Biochemist: The target is amidophosphoribosyltransferase from Agathobacter, possibly just one domain of it. Its site spans several helices and loops.

Target sequence: MNDLIQFGADILYPRRCFLCDDILEPWEKELHPACKMRLQPVGSACAACGRPVSHGQELCPSCRRRKPPYEQGKAIYLYQDEIKETMYRFKYANKREYARAFAAEAVRRYGDWIDKNAIDCIIPVPMYRKKQKARGYNQAQVFAKALSRAFERKCNRRLPVLSKGILRIVDTPALKTLTKEERYNNLKNAFQIEINMVECGKIALVVDDIFTTGATADSLARALKQAGFDKIFFLSICIGKGA

The starting binder, a 66-residue minibinder with two helices: NLQDWYEDQQEEFILALFLEAEDEHEQQGNHNIEDIMDEFDRMLAEFMPEFQARFQEFEQRFEQRQ

Backbone model:
């Protein structure tokens, strides 16, 4: 791409910093320099889930106690301070352009990791059905599509985004009319795979915007493996500090 | 909006408590649904107030920055 052509386009159609939401100069990439200094990428990370760990430690306490069902998880940024407001705007203020910046950074940091692990497809974490109808916008899916495009540009290989046939079932807590067995079944089957995903490939990269407890990653990875996937990997934009 | 955000995080935390209760009983070879759900309910009572307090802190910071 000619740098002069891109420079001209940036003057006419300015991009915005995802941390402060203000206009970038044409020579600035995703963030103002001052904003980038306040943003915290994940440094030393748990080899299993990707949570931050103390220097020299391989696994976080949670993964030392219980191995997650996915092979490995990664995250771009620590979920703290100003990025919480960024993620709120991404979810509710229709800031779809943030996804390109997140995807570019994801591929810069983890493109080789995605390629090395022979990922067949990207699966965005589904939103609860009622909320998807009301909102019409799944930020994990927006990120997944941007990630697929950024990965193809860098690594010259297309990763399909698979969102159909994966349903999120939410237990409605405190429903006193449900039996213990009914509540158990709802929680146990938080995700249902309604189509045979085995025919679409064997190795999935599940993506979400925020990883906090890891419960979503655990439940979805377990459901996908039961449906026939061999290996599940996980990537989030942000990750919280675990217990 | 902020309430919807809180509900999404609450659902994640509830699922996490359930998986913990299930794992504890599976480690003991106990697959009894009633025992698992009794432990889950005890965990909700013990940990949900702390969860709510942490989200109230976030809500206050978010409102102060508006």

Structural biologist: All the structures and outcomes here come from computation, and none from experiment. Each trial is compared with the parent, the best design so far.

Biochemist: What does the first trial, N1Q, E11R and M37E, do?

Structural biologist: Computed binding goes down, so the parent stays. At the binder's tip, Gln1 gains a hydrogen bond to target Tyr88, and Arg11 in helix 1 reaches target Thr172. In helix 2, Glu37 forms a salt bridge with target Arg183, where methionine packed. But the pose shifts, and binder Asp4 and Asp8 lose some polar links, which may outweigh the gains.

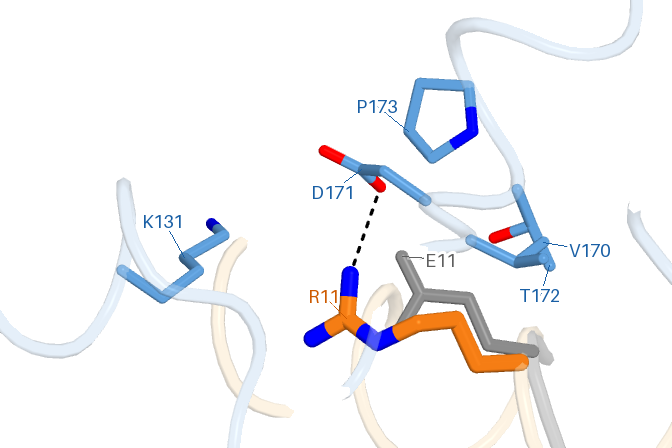
E11R near target Lys131, Asp171 and Thr172, with the old side chain gray, the new one orange and target residues blue. The close-ups each come from a single predicted structure, whose polar contacts are dashed; the description keeps to bonds found in a majority of the models.

Biochemist: And L2M, M37D and F62L?

Structural biologist: The predicted effect is negative, and they are dropped. Met2 and Leu62 keep their predecessors' contacts around target Tyr88. Asp37 pairs with target Arg183 but loses methionine's packing on Tyr184. A short acid may cover this patch poorly, though the change isn't isolated.

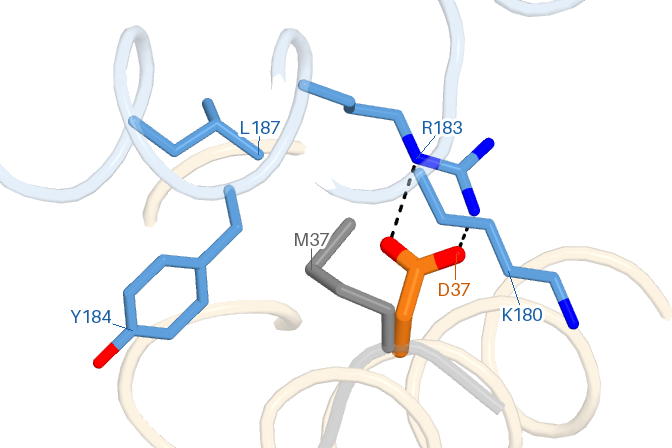
M37D with target Lys180, Arg183 and Tyr184.

Biochemist: What about E7D alone?

Structural biologist: Computed binding is essentially unchanged, so Glu7 stays. Either acid at this helix 1 position only grazes target Lys131, so length probably matters little.

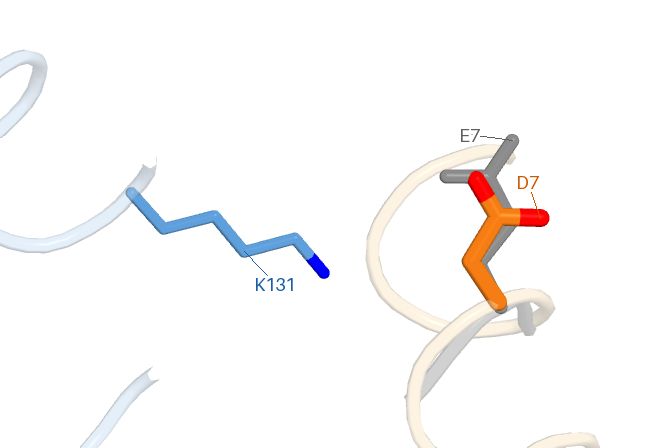
E7D beside target Lys131.

Biochemist: How does E22L fare?

Structural biologist: It is predicted to stabilize the complex and becomes the parent. Glu22, in helix 1, had a hydrogen bond to target Tyr184 and a salt bridge to Lys188. Leucine gives up both and packs on Tyr184. Covering an aromatic ring may be worth more than polar links that compete with water.

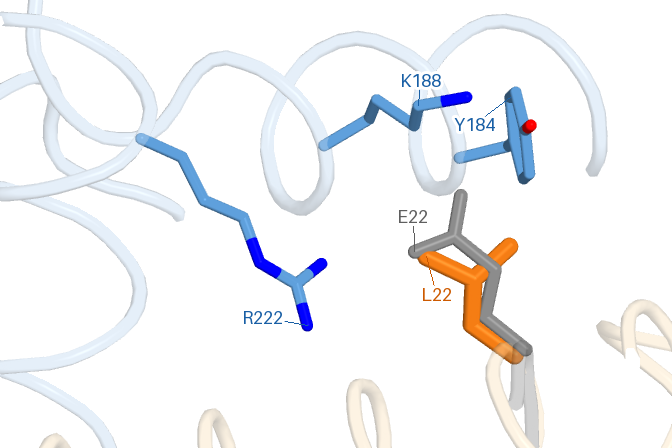
E22L with target Tyr184 and Lys188.

Biochemist: And A16V, in the same helix?

Structural biologist: Computed binding falls sharply, and it is discarded. Ala16 sits against target Thr213, while the valine variant has no reliable pose. I infer that there is too little room for a branched side chain.

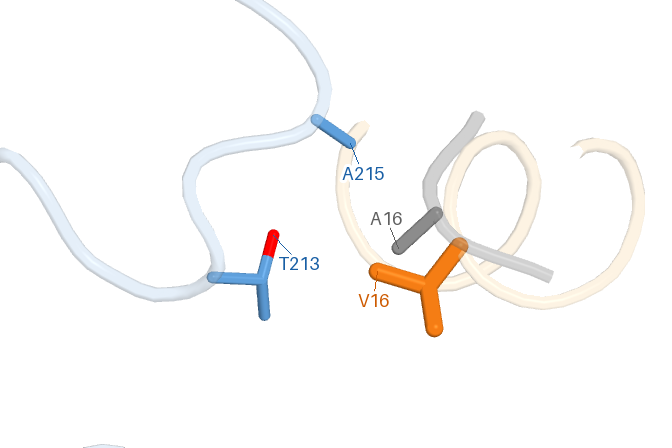
A16V with target Thr213 and Ala215.

Biochemist: What comes of E12K, I14Q and F58M?

Structural biologist: They underperform badly in silico and are rejected. Binder Ile14 and Phe58 had little or no contact in the parent. Glu12, in helix 1, hydrogen-bonded to target Thr213, Thr216 and the backbone from Gly214 to Thr216. Lysine cannot accept hydrogen bonds as a carboxylate does, making it my suspect, but no trustworthy pose emerges to check.

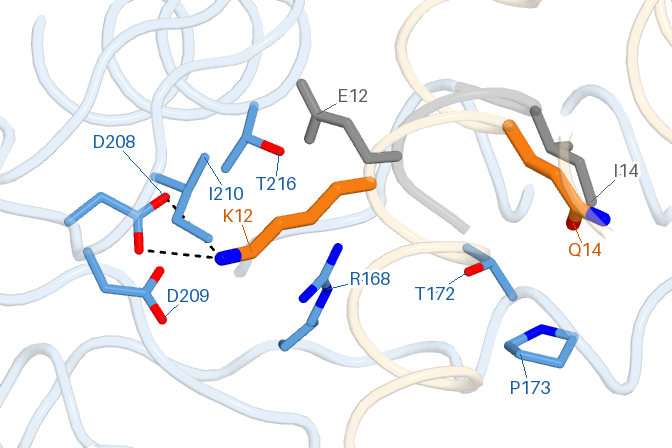
E12K and I14Q with target Pro173, Asp208, Asp209 and Thr216.

Biochemist: What about N1S, E12D and F40K?

Structural biologist: The predicted effect is strongly negative, so the parent stands. Binder Asn1 rested on target Tyr92, and Phe40, in helix 2, on target Leu187. The variant's placement is uncertain. Aspartate may be too short to reach Glu12's partners, or lysine may spoil the nonpolar contact.

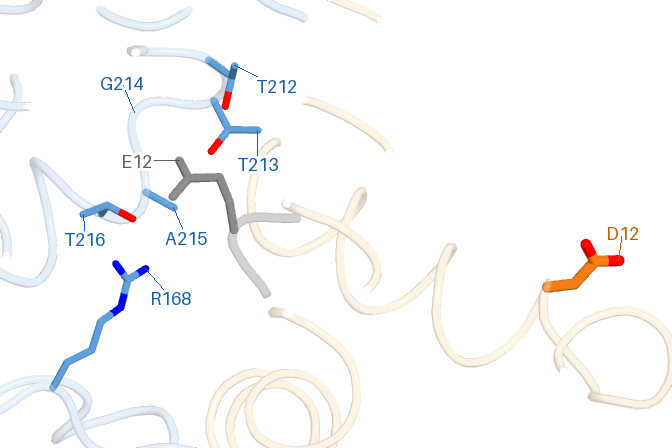
E12D, overlaid on the parent's pose, with target Thr213, Gly214, Ala215 and Thr216.

Biochemist: And D8E, I33M and D38P?

Structural biologist: The set is predicted to destabilize the complex and isn't kept. Glu8, in helix 1, keeps a salt bridge to target Lys91 and trades one with Lys131 for Arg135. Met33 packs as isoleucine did. Pro38 loses the salt bridge to target Lys180 and could distort helix 2, making it the likeliest cause.

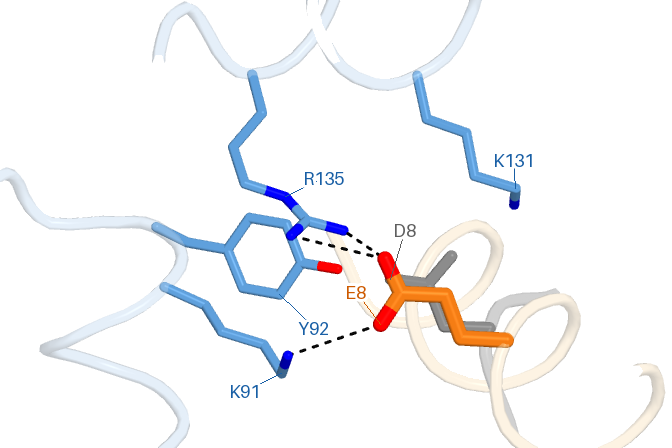
D8E with target Lys91, Lys131 and Arg135.

Biochemist: How do L2M, Q10L and E11L do?

Structural biologist: They outperform the parent in silico, and all are carried forward. Met2 loosens its contact with target Tyr88. Leu10 packs on target Thr172, where glutamine had no stable contact, and position 11 moves from target Tyr128 to Val170. Nonpolar cover from helix 1 plausibly suits this loop, although the credit can't be divided.

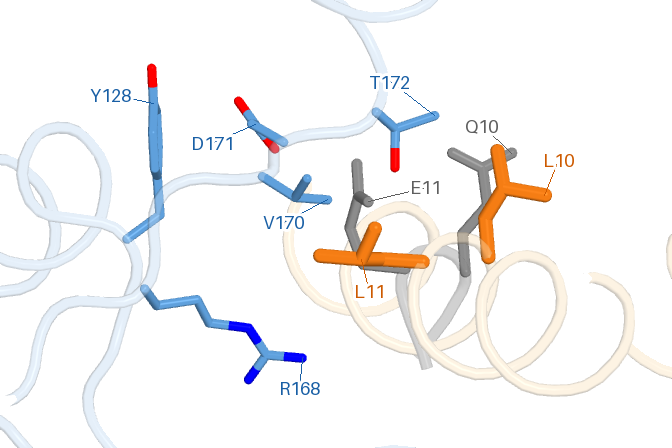
Q10L and E11L with target Tyr128, Val170 and Thr172.

Biochemist: What does I33V do?

Structural biologist: The predicted effect is neutral, so Ile33 remains. The smaller valine in helix 2 loses target Glu181 but keeps Tyr184, which may be the contact that counts.

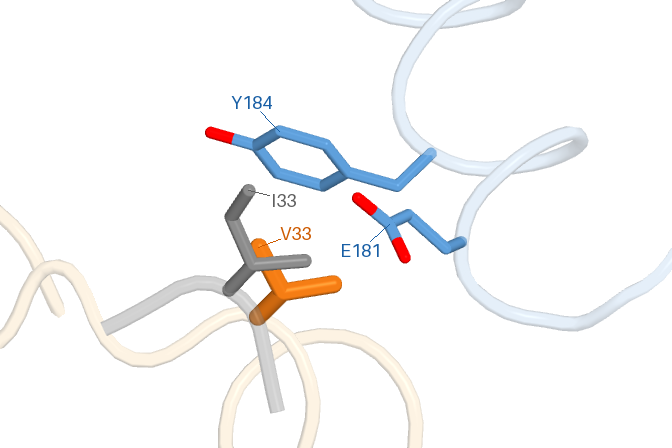
I33V with target Glu181 and Tyr184.

Biochemist: And L10K, D23W and E26R?

Structural biologist: Computed binding drops steeply, and none is kept. In helix 1 of the parent, Leu10 covered target Thr172, Asp23 paired with target Arg66 and Arg222, and Glu26 with target Lys188. No dependable pose remains. Removing acids and adding positive charge beside basic residues probably hurts, as might tryptophan's bulk.

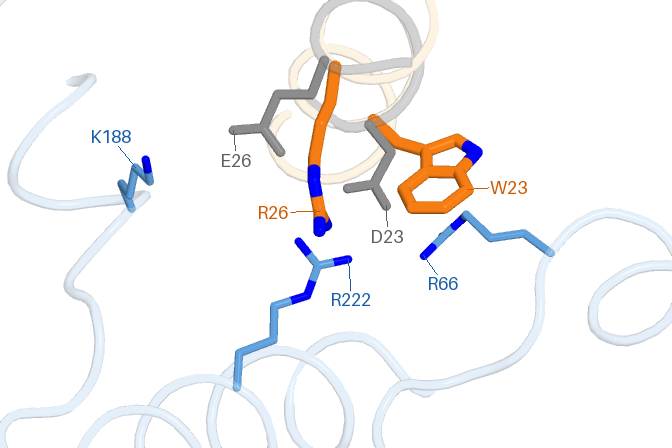
D23W and E26R, overlaid on the parent's pose, with target Arg66, Lys188 and Arg222.

Biochemist: What about D4G?

Structural biologist: It is predicted to destabilize the complex severely, so Asp4 stays. Early in helix 1, that aspartate hydrogen-bonded to target Tyr92 and formed salt bridges with Lys131 and Arg135. Glycine holds none of these, and distant contacts go too, including binder Leu15 on target Ala215. The acid seems to anchor the helix, which glycine may also loosen.

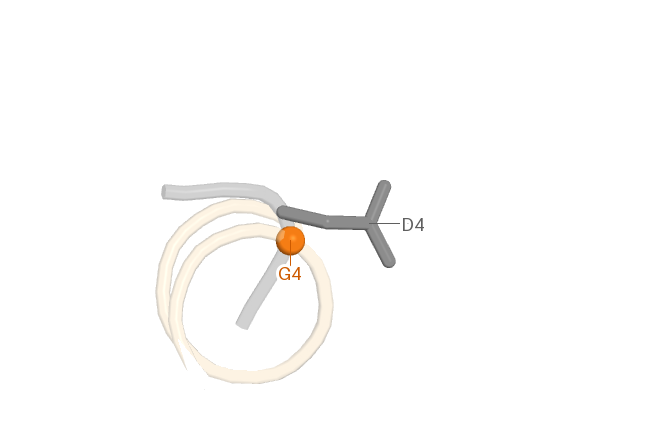
D4G, with the old binder overlaid on the new pose and no target residue near enough to draw.

Biochemist: How about W5F, L11N and R61E?

Structural biologist: Computed binding goes up, giving a new parent. Phe5, in helix 1, keeps target Tyr92 but gives up tryptophan's packing on Tyr88, Lys91 and Ile210. Asn11 swaps packing on target Val170 for hydrogen bonds to Tyr128, Asp171 and Thr172. Glu61, in helix 2, removes a positive charge near target Lys84, perhaps easing repulsion. Any of these could contribute.

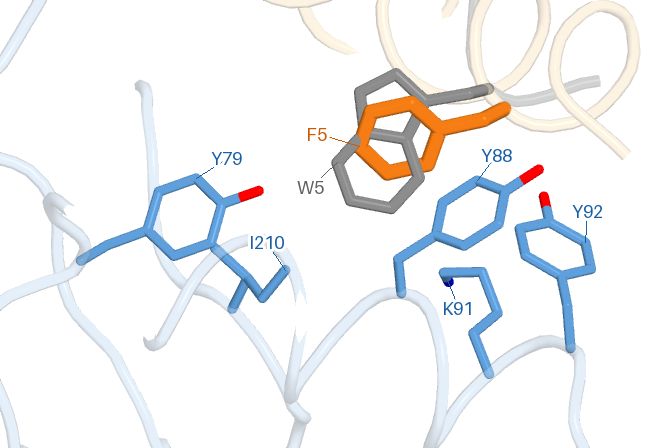
W5F with target Tyr88, Lys91, Tyr92 and Ile210.

Biochemist: And M2R, E12V and F18Y?

Structural biologist: The predicted effect is heavily negative, and they are set aside. Binder Met2 had a backbone hydrogen bond to target Tyr88, and Phe18, in helix 1, packed on target Tyr184, Leu187 and Lys188. The variant can't be placed with confidence. Valine cannot reproduce Glu12's hydrogen bonds, but the new arginine or tyrosine could also be responsible.

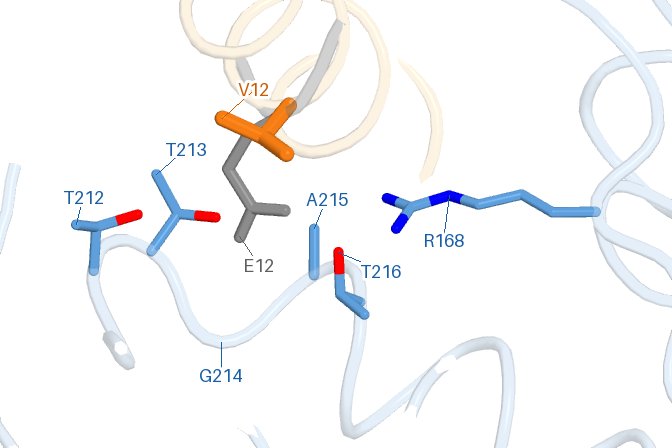
E12V, overlaid on the parent's pose, with target Thr213, Gly214, Ala215 and Thr216.

Biochemist: What happens with the reversal N11L?

Structural biologist: Computed binding holds about level, and Asn11 is retained. Leucine exchanges the hydrogen bonds for packing on target Val170 and Asp171. Either chemistry seems to serve, so the earlier gain more likely came from W5F, R61E or both.

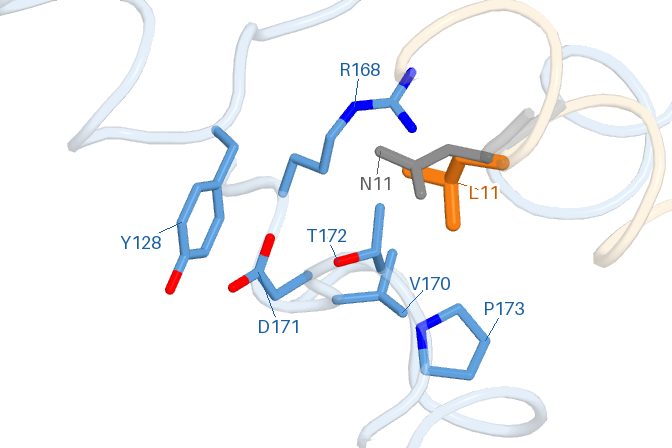
N11L with target Tyr128, Val170, Asp171 and Thr172.

Biochemist: And A16G, A21V and E57Q?

Structural biologist: They underperform in silico, leaving the parent in place. Binder positions 21 and 57 have no lasting target contact before or after. Gly16 only brushes target Thr213, where alanine packed. Together with the valine result, that suggests a methyl group is the best fit of those tried.

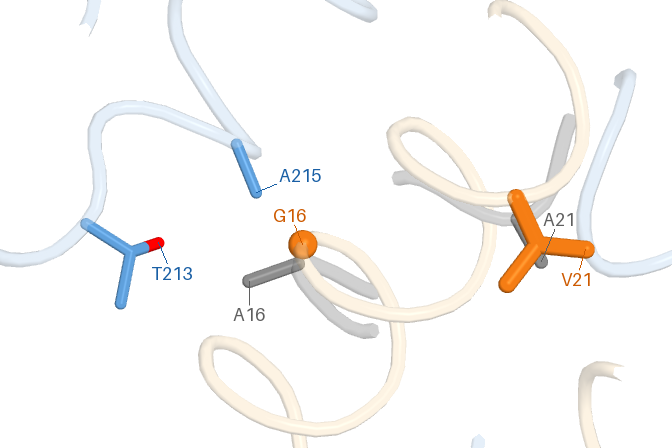
A16G and A21V with target Thr213 and Ala215.

Biochemist: Which design is best overall?

Structural biologist: The one carrying L2M, W5F, Q10L, E11N, E22L and R61E. It far outperforms the start in silico, with a confidently predicted interface.

Its sequence: NMQDFYEDQLNEFILALFLEALDEHEQQGNHNIEDIMDEFDRMLAEFMPEFQARFQEFEQEFEQRQ

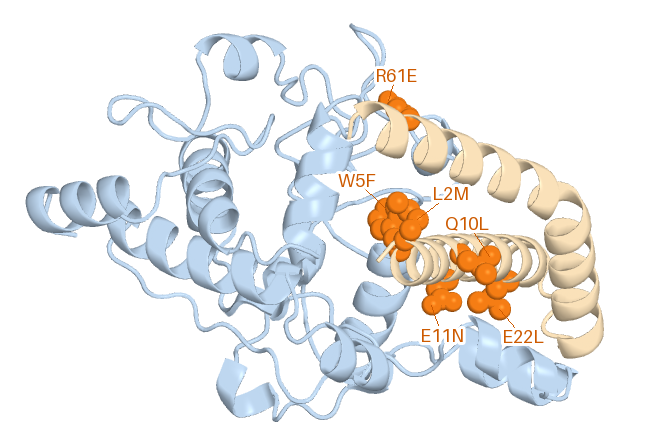
The whole final complex, with the target pale blue, the binder pale orange and side chains that differ from the start as orange spheres.

Biochemist: So what does this target want from a binder?

Structural biologist: The predictions favor acids facing its basic patches: binder Asp4 and Asp8 at target Lys131 and Arg135, and probably binder Asp23, Glu26 and Asp38 at target Arg66, Lys188 and Lys180, respectively. They also appear to favor Glu12 against the target's Thr213 to Thr216 stretch, though it was never changed alone.

Nonpolar side chains suit the surface around target Tyr184 and Leu187. Leu22 has the clearest support, alongside binder Phe18, Ile33, Met37 and Phe40. Binder Ala16 fits against target Thr213, Leu10 covers target Thr172, and Phe5 rests on target Tyr92. Position 11 takes asparagine or leucine, and positions 7 and 33 tolerate a slightly shorter side chain.

The predictions argue against glycine at binder position 4 and valine at 16. More tentatively, they disfavor replacing Glu12, acids at 37, proline within helix 2, and positive charge facing the target's lysines and arginines.